User: The target is a STAS/SEC14 domain-containing protein from Cytophagales.

Target sequence: MSKESLYKQSNVEVSYDTDNSAIYIYWKGFVMLDDFKDAMLKALDFYTEKKALHWIIDQTERQAVHPKVNEWVLEEFYPKLLDATQKDAKMAVIVPKDVFGRFSMKNQTEGLTKKFEEMIPYQYFQSFSEVVRWLS

Starting binder: MTEIEILEKYYDGMSEEAADSEKGAEFIAALNAAKKAKSLYEEGDPDVTEDDVKSLVKKANYLKKLLNN

Predicted complex (target, then binder):
Amino acid sequence: MSKESLYKQSNVEVSYDTDNSAIYIYWKGFVMLDDFKDAMLKALDFYTEKKALHWIIDQTERQAVHPKVNEWVLEEFYPKLLDATQKDAKMAVIVPKDVFGRFSMKNQTEGLTKKFEEMIPYQYFQSFSEVVRWLS
Amino acid sequence: MTEIEILEKYYDGMSEEAADSEKGAEFIAALNAAKKAKSLYEEGDPDVTEDDVKSLVKKANYLKKLLNN
């Protein structure tokens, strides 16, 4: 896997995946609101800077995010993503392994899935290999 | 009173400062996850087990104990 690390904190790493032309976001553990905001805004800047096509959101080691993340995503992040999204872009989410992560994701992203599906092909996967097949 | 109801009462009594702390926010997230899992289990979702619900309740209880320390 050929990834260029662009931004790294204790709970998140943002990379550019040159083989898949994707911004790759790896989450770990519990993520506080400001850390989530900072990582996502930087990821969006890198998406534009690298002229990336796709998004890969790796949640395999994620447990949860701050309860107010959804509100921020819908109100602040989604409009910025909509403006930046490339034609033919896809967004892949690799689901959490942990029970806390799985149900936190279901609870926090339920409304988000509908919004993202209106903008761009948006799909959940169990593994990175499945993502690569879908993107190709 | 069910364990989730006990946890909800604890949440109702939390100060804004406690709820905004890292452990407080994580506790709230765990409680919300437990409630979601219980709802899906009671609806008969084949991918949700009783052990999933119990695991999340245990996580929420653990975080509650940390908040009290």

Expert: Every structure and outcome here is a computational prediction, with nothing measured in an experiment.

User: What happens with the binder mutations Glu22 to Lys and Ala25 to Tyr?

Expert: Predicted binding is reduced. In the binder's third helix, Lys22 keeps the contact with target Met32. Tyr25 reaches beyond alanine's partners, target Phe30 and His66, and hydrogen-bonds to the nearby loop backbone. However, binder Glu26, Ile28 and Lys36 lose target Phe100, Pro67 and Lys106, respectively, so the ring may displace the helix.

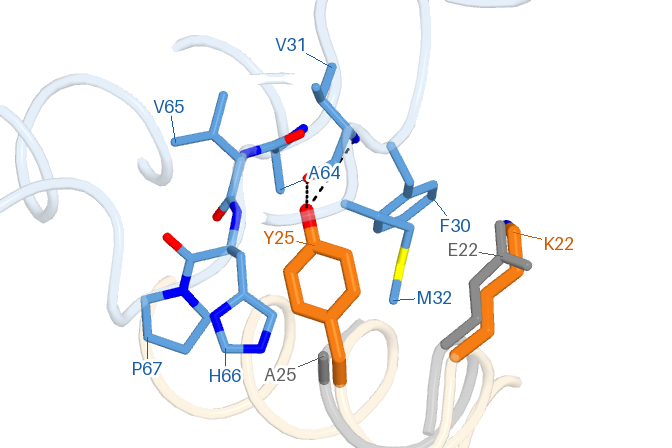
Ala25 to Tyr and Glu22 to Lys near target Phe30, Met32 and His66, with old side chains gray, new ones orange and target residues blue. These views use one predicted model apiece and draw its polar contacts as dashes; some don't hold up in repeat predictions, and the text doesn't count them.

User: How about Ala37 to Val with Asp52 to Phe?

Expert: This mutant ranks far lower, with no reliable binding arrangement. Both original residues touch target Phe103, and Asp52, in the fourth helix, forms a salt bridge with target Arg102. Losing that charge pair or crowding Phe103 could be responsible.

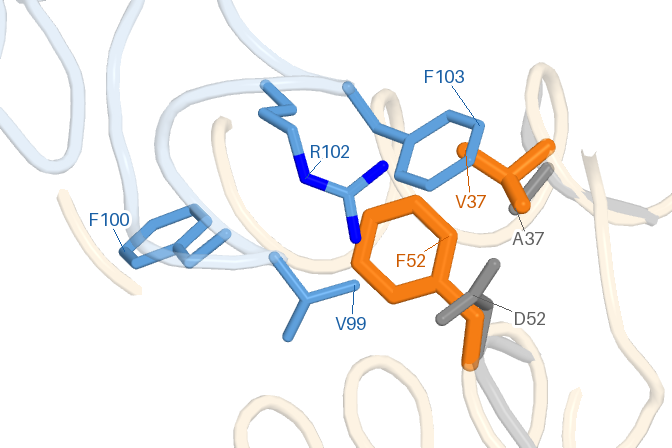
Asp52 to Phe and Ala37 to Val, overlaid on the earlier pose beside target Arg102 and Phe103.

User: And Lys36 to Ser, Leu40 to Tyr and Asp47 to Glu?

Expert: The modelled interaction gets weaker. Short Ser36 gives up lysine's salt bridge to target Glu110 and only grazes target Lys106 and Asn107. Tyr40 keeps target Phe103 and adds Lys106, apparently without compensating. Loop residue 47 stays marginal either way.

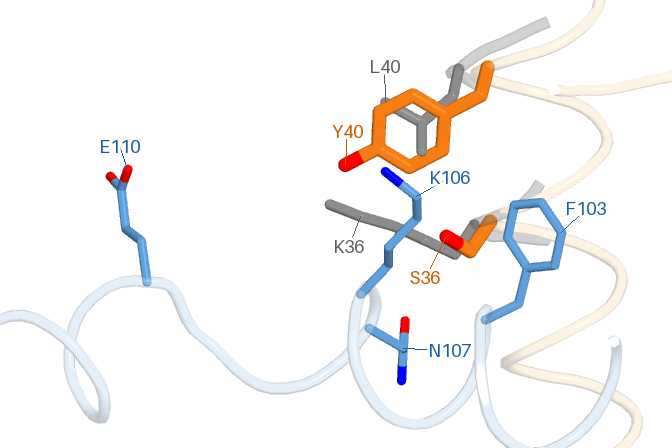
Lys36 to Ser and Leu40 to Tyr near target Phe103, Lys106, Asn107 and Glu110.

User: What do Ala25 to Met and Glu26 to Ile do?

Expert: They are predicted to diminish binding sharply. Met25 adds target Pro67, but Ile26 retains only Phe30 of glutamate's two aromatic partners, losing Phe100. The distant bridge from binder Asp52 to target Arg102 also disappears, suggesting that the whole binder shifts.

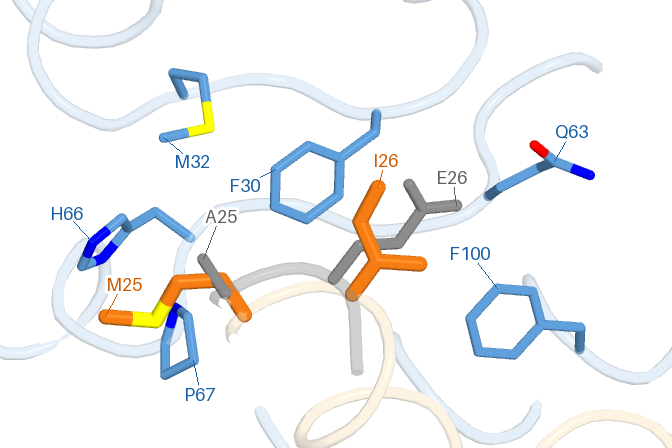
Ala25 to Met and Glu26 to Ile near target Phe30, Pro67 and Phe100.

User: What about Ala37 to Tyr plus Val48 to Glu?

Expert: Predicted affinity decreases greatly, and the binder's placement becomes uncertain. Both original side chains lie against target Phe103. A bulky tyrosine may not fit there, and a charged glutamate is a poor partner for a phenyl ring.

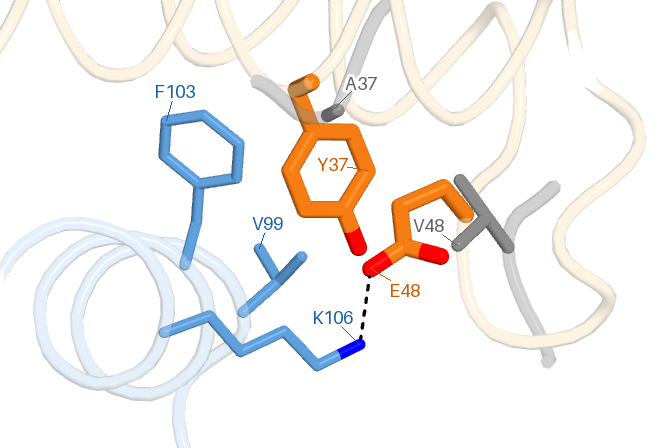
Ala37 to Tyr and Val48 to Glu around target Phe103.

User: Suppose the binder gets Ala25 to Ile, Asn32 to Tyr and Ala33 to Trp.

Expert: It ranks much lower, and no dependable complex emerges. Asn32 only brushes target Asn107, but Ala25 sits against target Phe30 and His66, and Ala33 against Phe100 and Phe103. Enlarging those alanines plausibly prevents the helix from approaching closely.

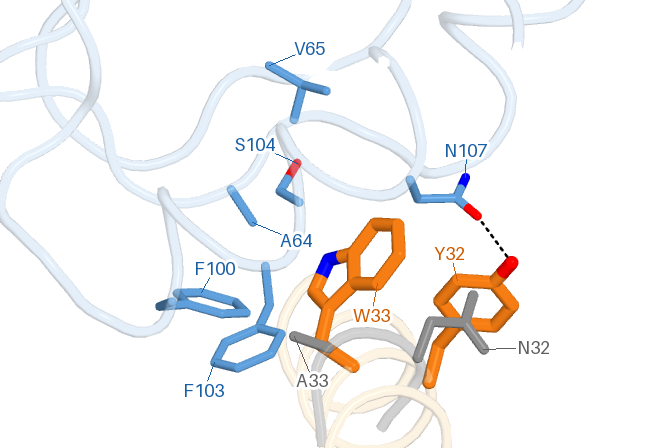
Ala33 to Trp and Asn32 to Tyr near target Phe100, Phe103 and Asn107.

User: How do Glu22 to Asp, Ala29 to Glu and Leu56 to Ile fare?

Expert: Predicted binding is reduced. Asp22 still touches target Met32, and Glu29 adds hydrogen bonds to target Ser104 and Gln108. Yet Ile56 and binder Glu26 both lose target Phe100. The polar gains may not repay poorer packing around that ring.

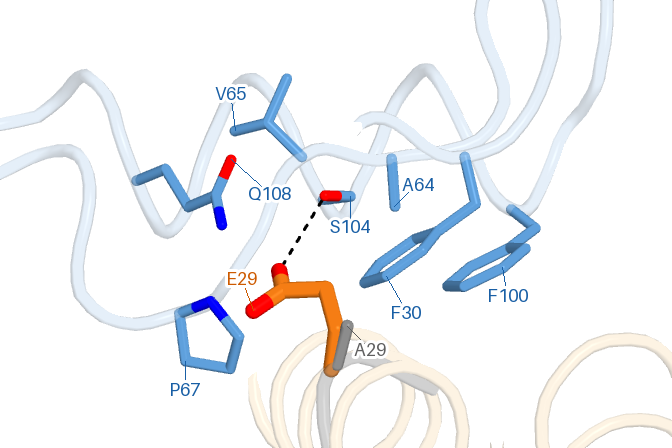
Ala29 to Glu near target Phe100, Ser104 and Gln108.

User: And Glu26 to Trp with Ala29 to Ser?

Expert: The modelled interaction weakens. Ser29 keeps target Phe100 and hydrogen-bonds to the backbone of target Val65. Despite its size, Trp26 holds only target Phe30 and loses Phe100, while binder Asp52 loses its salt bridge. Those losses may outweigh the new bond.

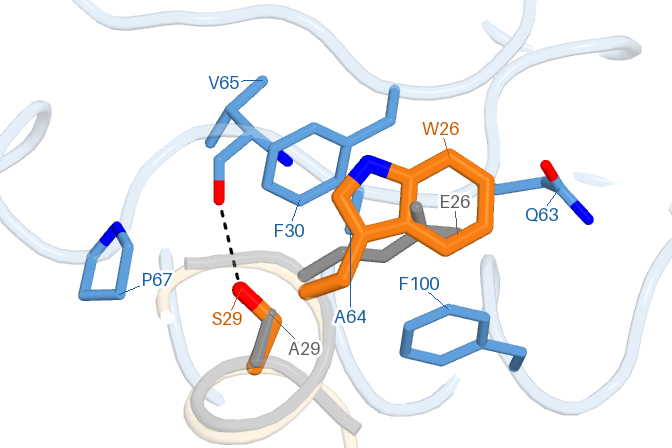
Ala29 to Ser and Glu26 to Trp near target Phe30, Val65 and Phe100.

User: What comes of Asp20 to Gly and Lys59 to Leu?

Expert: This mutant ranks lower. Leu59 lies against target Phe100 as lysine does, though binder Glu26 loses that ring. Gly20 drops a faint contact with target Lys68, and glycine's flexibility may loosen the binder's second helix.

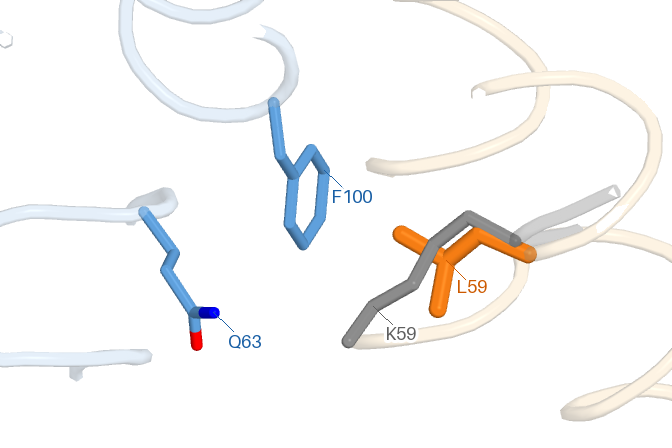
Lys59 to Leu beside target Gln63 and Phe100.

User: What about Ala30 to Pro and Lys59 to Glu?

Expert: Predicted affinity falls steeply, with no trustworthy pose. Both binder positions originally touch target Phe100. Proline lacks the backbone hydrogen a helix needs, making it the likelier culprit, though the charge reversal is not tested separately.

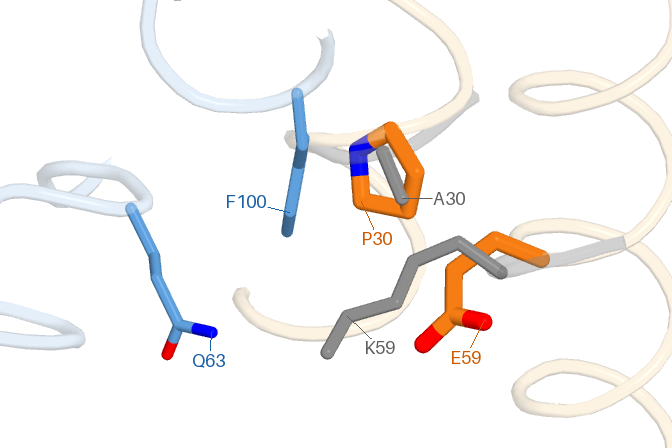
Ala30 to Pro and Lys59 to Glu near target Gln63 and Phe100.

User: How about Glu22 to Tyr, Lys36 to Val and Lys59 to Leu?

Expert: Predicted binding is improved, and this becomes the working design. Tyr22 adds target Phe30 to the existing Met32 contact, Val36 keeps target Asn107 while giving up Lys106 and the Glu110 bridge, and Leu59 stays on target Phe100. Binder Glu26 loses Phe100, so neither that contact nor the bridge is essential. More nonpolar packing may explain the gain, but no single mutation can be credited.

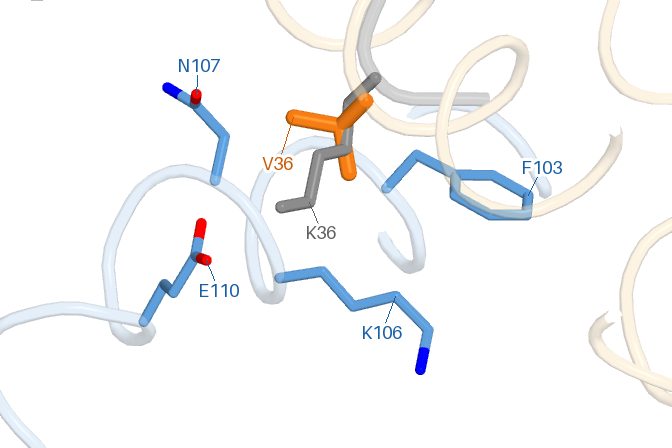
Lys36 to Val near target Lys106, Asn107 and Glu110.

User: From there, what do Tyr22 to Lys, Ala25 to Phe and Glu26 to Ala do?

Expert: The modelled interaction gets much weaker. Lys22 has no lasting target contact, while Ala26 keeps target Phe30. Phe25 spreads across the target's loops, but binder Ile28 loses target Pro67 and binder Ala30 loses target Phe100. Again, a ring at 25 may wedge the helix away.

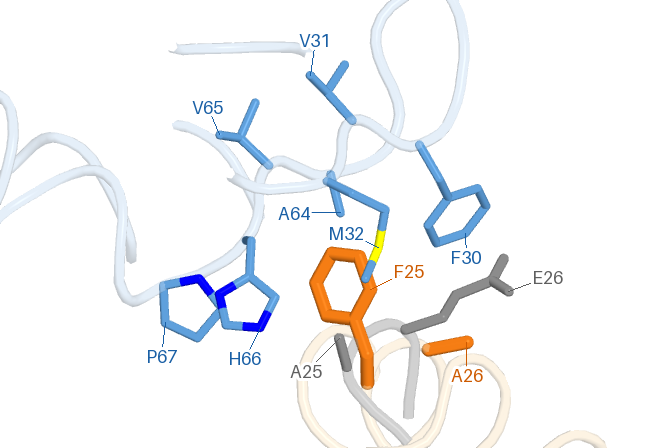
Ala25 to Phe and Glu26 to Ala near target Phe30, His66 and Pro67.

User: And Val48 to Ala with Ser55 to Thr?

Expert: The pair is predicted to boost binding and joins the working design. Ala48 still reaches target Phe103 from its loop. In the fourth helix, Thr55 rests against target Val99, which serine only skims. Its extra methyl group plausibly helps, though the smaller Ala48 may contribute too.

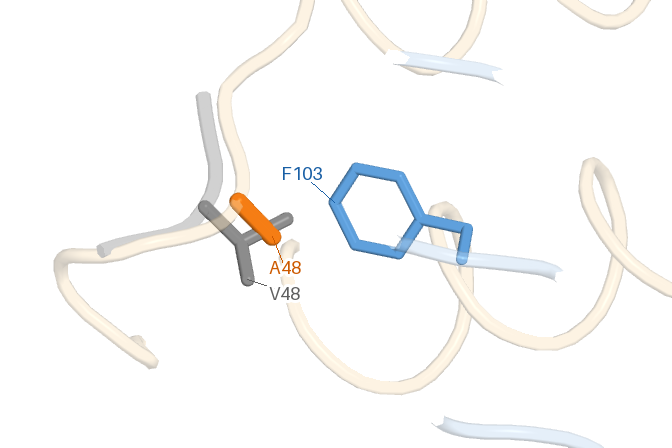
Val48 to Ala beside target Phe103.

User: What happens with Glu26 to Asp and Thr55 to Arg?

Expert: Predicted binding is greatly reduced, leaving no convincing complex. Glu26 lies against target Phe30, and aspartate offers less carbon chain for packing and favors helices less. Arg55 puts a long, charged group where threonine meets nonpolar target Val99. Either could hurt.

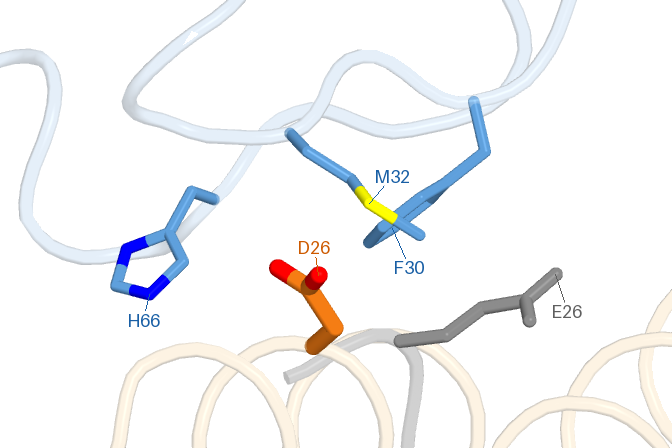
Glu26 to Asp near target Phe30, Met32 and His66.

User: What about Asn32 to His and Asp52 to Tyr?

Expert: This mutant ranks far lower and cannot be placed reliably. Binder Asn32 is peripheral, whereas Asp52 touches target Val99 and Phe103 and pairs with Arg102. The result echoes the Phe52 mutant, suggesting that this spot suits a small acid better than a ring.

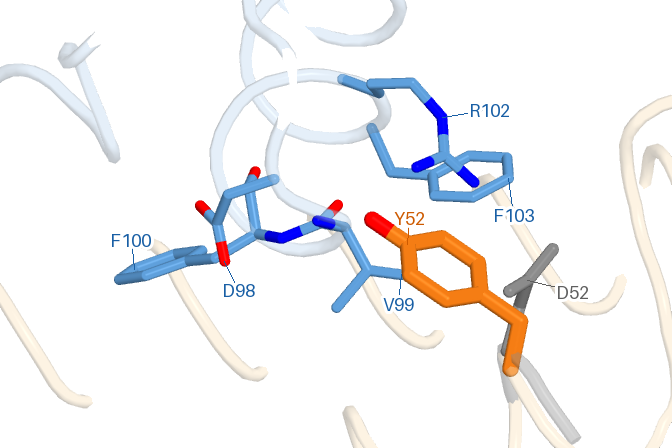
Asp52 to Tyr, overlaid on the earlier pose near target Val99, Arg102 and Phe103.

User: How do Glu26 to Lys and Leu59 to Glu fare?

Expert: Predicted binding is essentially unchanged, so the working design stays. Lys26 keeps target Phe30, regains Phe100 and hydrogen-bonds to Gln63, while Glu59 still touches Phe100. Both positions may tolerate long, charged side chains, or a gain and a loss may cancel.

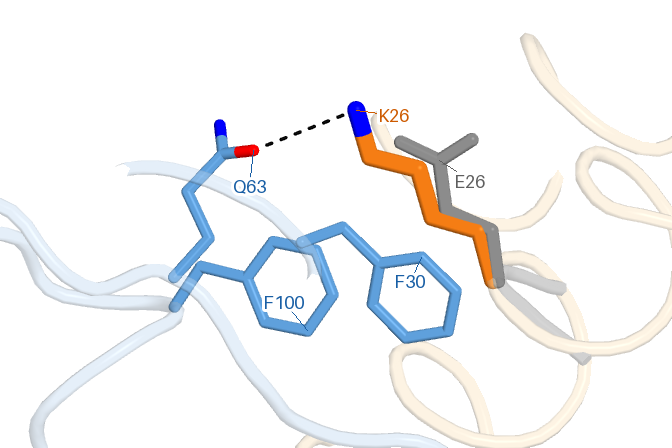
Glu26 to Lys near target Phe30, Gln63 and Phe100.

User: And Glu16 to Gln, Asp20 to Ser and Glu26 to Ala?

Expert: Predicted affinity decreases. In the working design, Glu16 and Asp20 of the second helix form salt bridges with target Lys68, and the neutral replacements lose them. Ala26 still touches target Phe30, so the missing charge pairing is the more evident explanation.

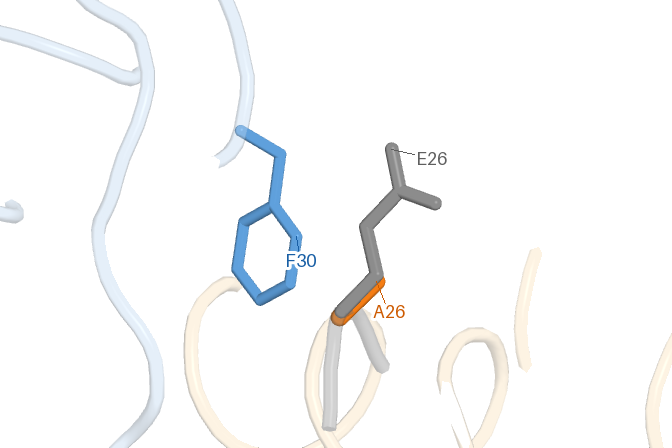
Glu26 to Ala beside target Phe30.

User: What do Glu26 to Asp, Ala48 to Thr and Thr55 to Leu give?

Expert: They give a much weaker modelled interaction, with no settled pose. Larger residues at 48 and 55 might crowd target Phe103 and Val99, but the shortened acid beside target Phe30 is also a suspect.

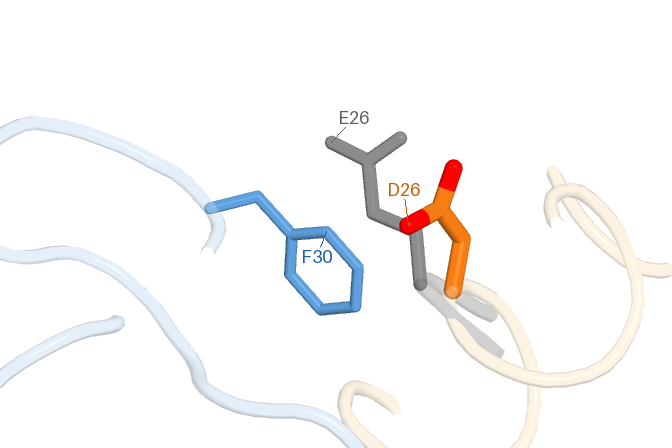
Glu26 to Asp beside target Phe30.

User: How about Glu16 to Met, Glu26 to Asp and Leu59 to Phe?

Expert: Predicted binding drops sharply, and the binding arrangement is unresolved. Met16 cannot form a salt bridge with target Lys68, and Phe59 adds bulk beside target Phe100. Every mutant carrying Asp26 loses a reliable pose, which implicates it without isolating it.

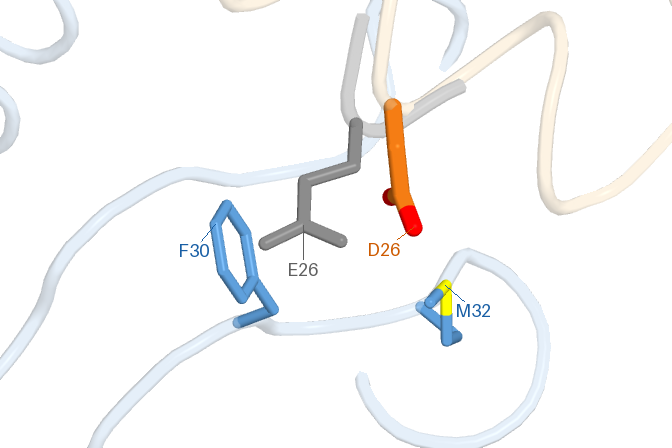
Glu26 to Asp near target Phe30 and Met32.

User: Which design is best overall?

Expert: The working design carrying Glu22 to Tyr, Lys36 to Val, Val48 to Ala, Ser55 to Thr and Lys59 to Leu ranks highest, above the start, and its interface is predicted with confidence.

Final binder: MTEIEILEKYYDGMSEEAADSYKGAEFIAALNAAKVAKSLYEEGDPDATEDDVKTLVKLANYLKKLLNN

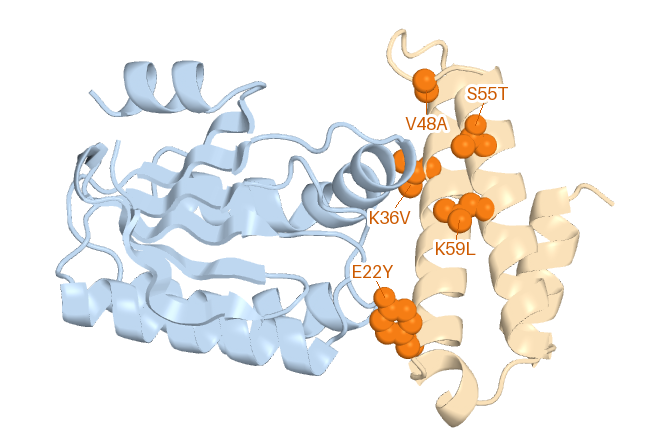
The whole final complex, with the target pale blue, the binder pale orange and side chains that differ from the start as orange spheres.

User: What does this target want from a binder?

Expert: The predictions favor close, mostly nonpolar packing around target Val99, Phe100 and Phe103. The binder supplies alanines at 29, 30, 33, 37 and 48, leucines at 40, 56 and 59, and Thr55, with Val36 against neighboring target Asn107. At the target's loops, the favored arrangement puts Tyr22 on Phe30 and Met32, a small Ala25 against Phe30 and His66, and Ile28 on Pro67. Binder position 26 appears to suit a long side chain such as glutamate or lysine. Acids are favored at binder 52, facing target Arg102, and at 16 and 20, facing target Lys68.

The predictions argue against enlarging the closely packed alanines, placing a ring at 52, shortening 26 to aspartate, or putting proline or glycine in the helices. Extra hydrogen bonds do not appear to pay when existing packing is lost. Because every mutant combines mutations, these preferences for individual positions remain inferences.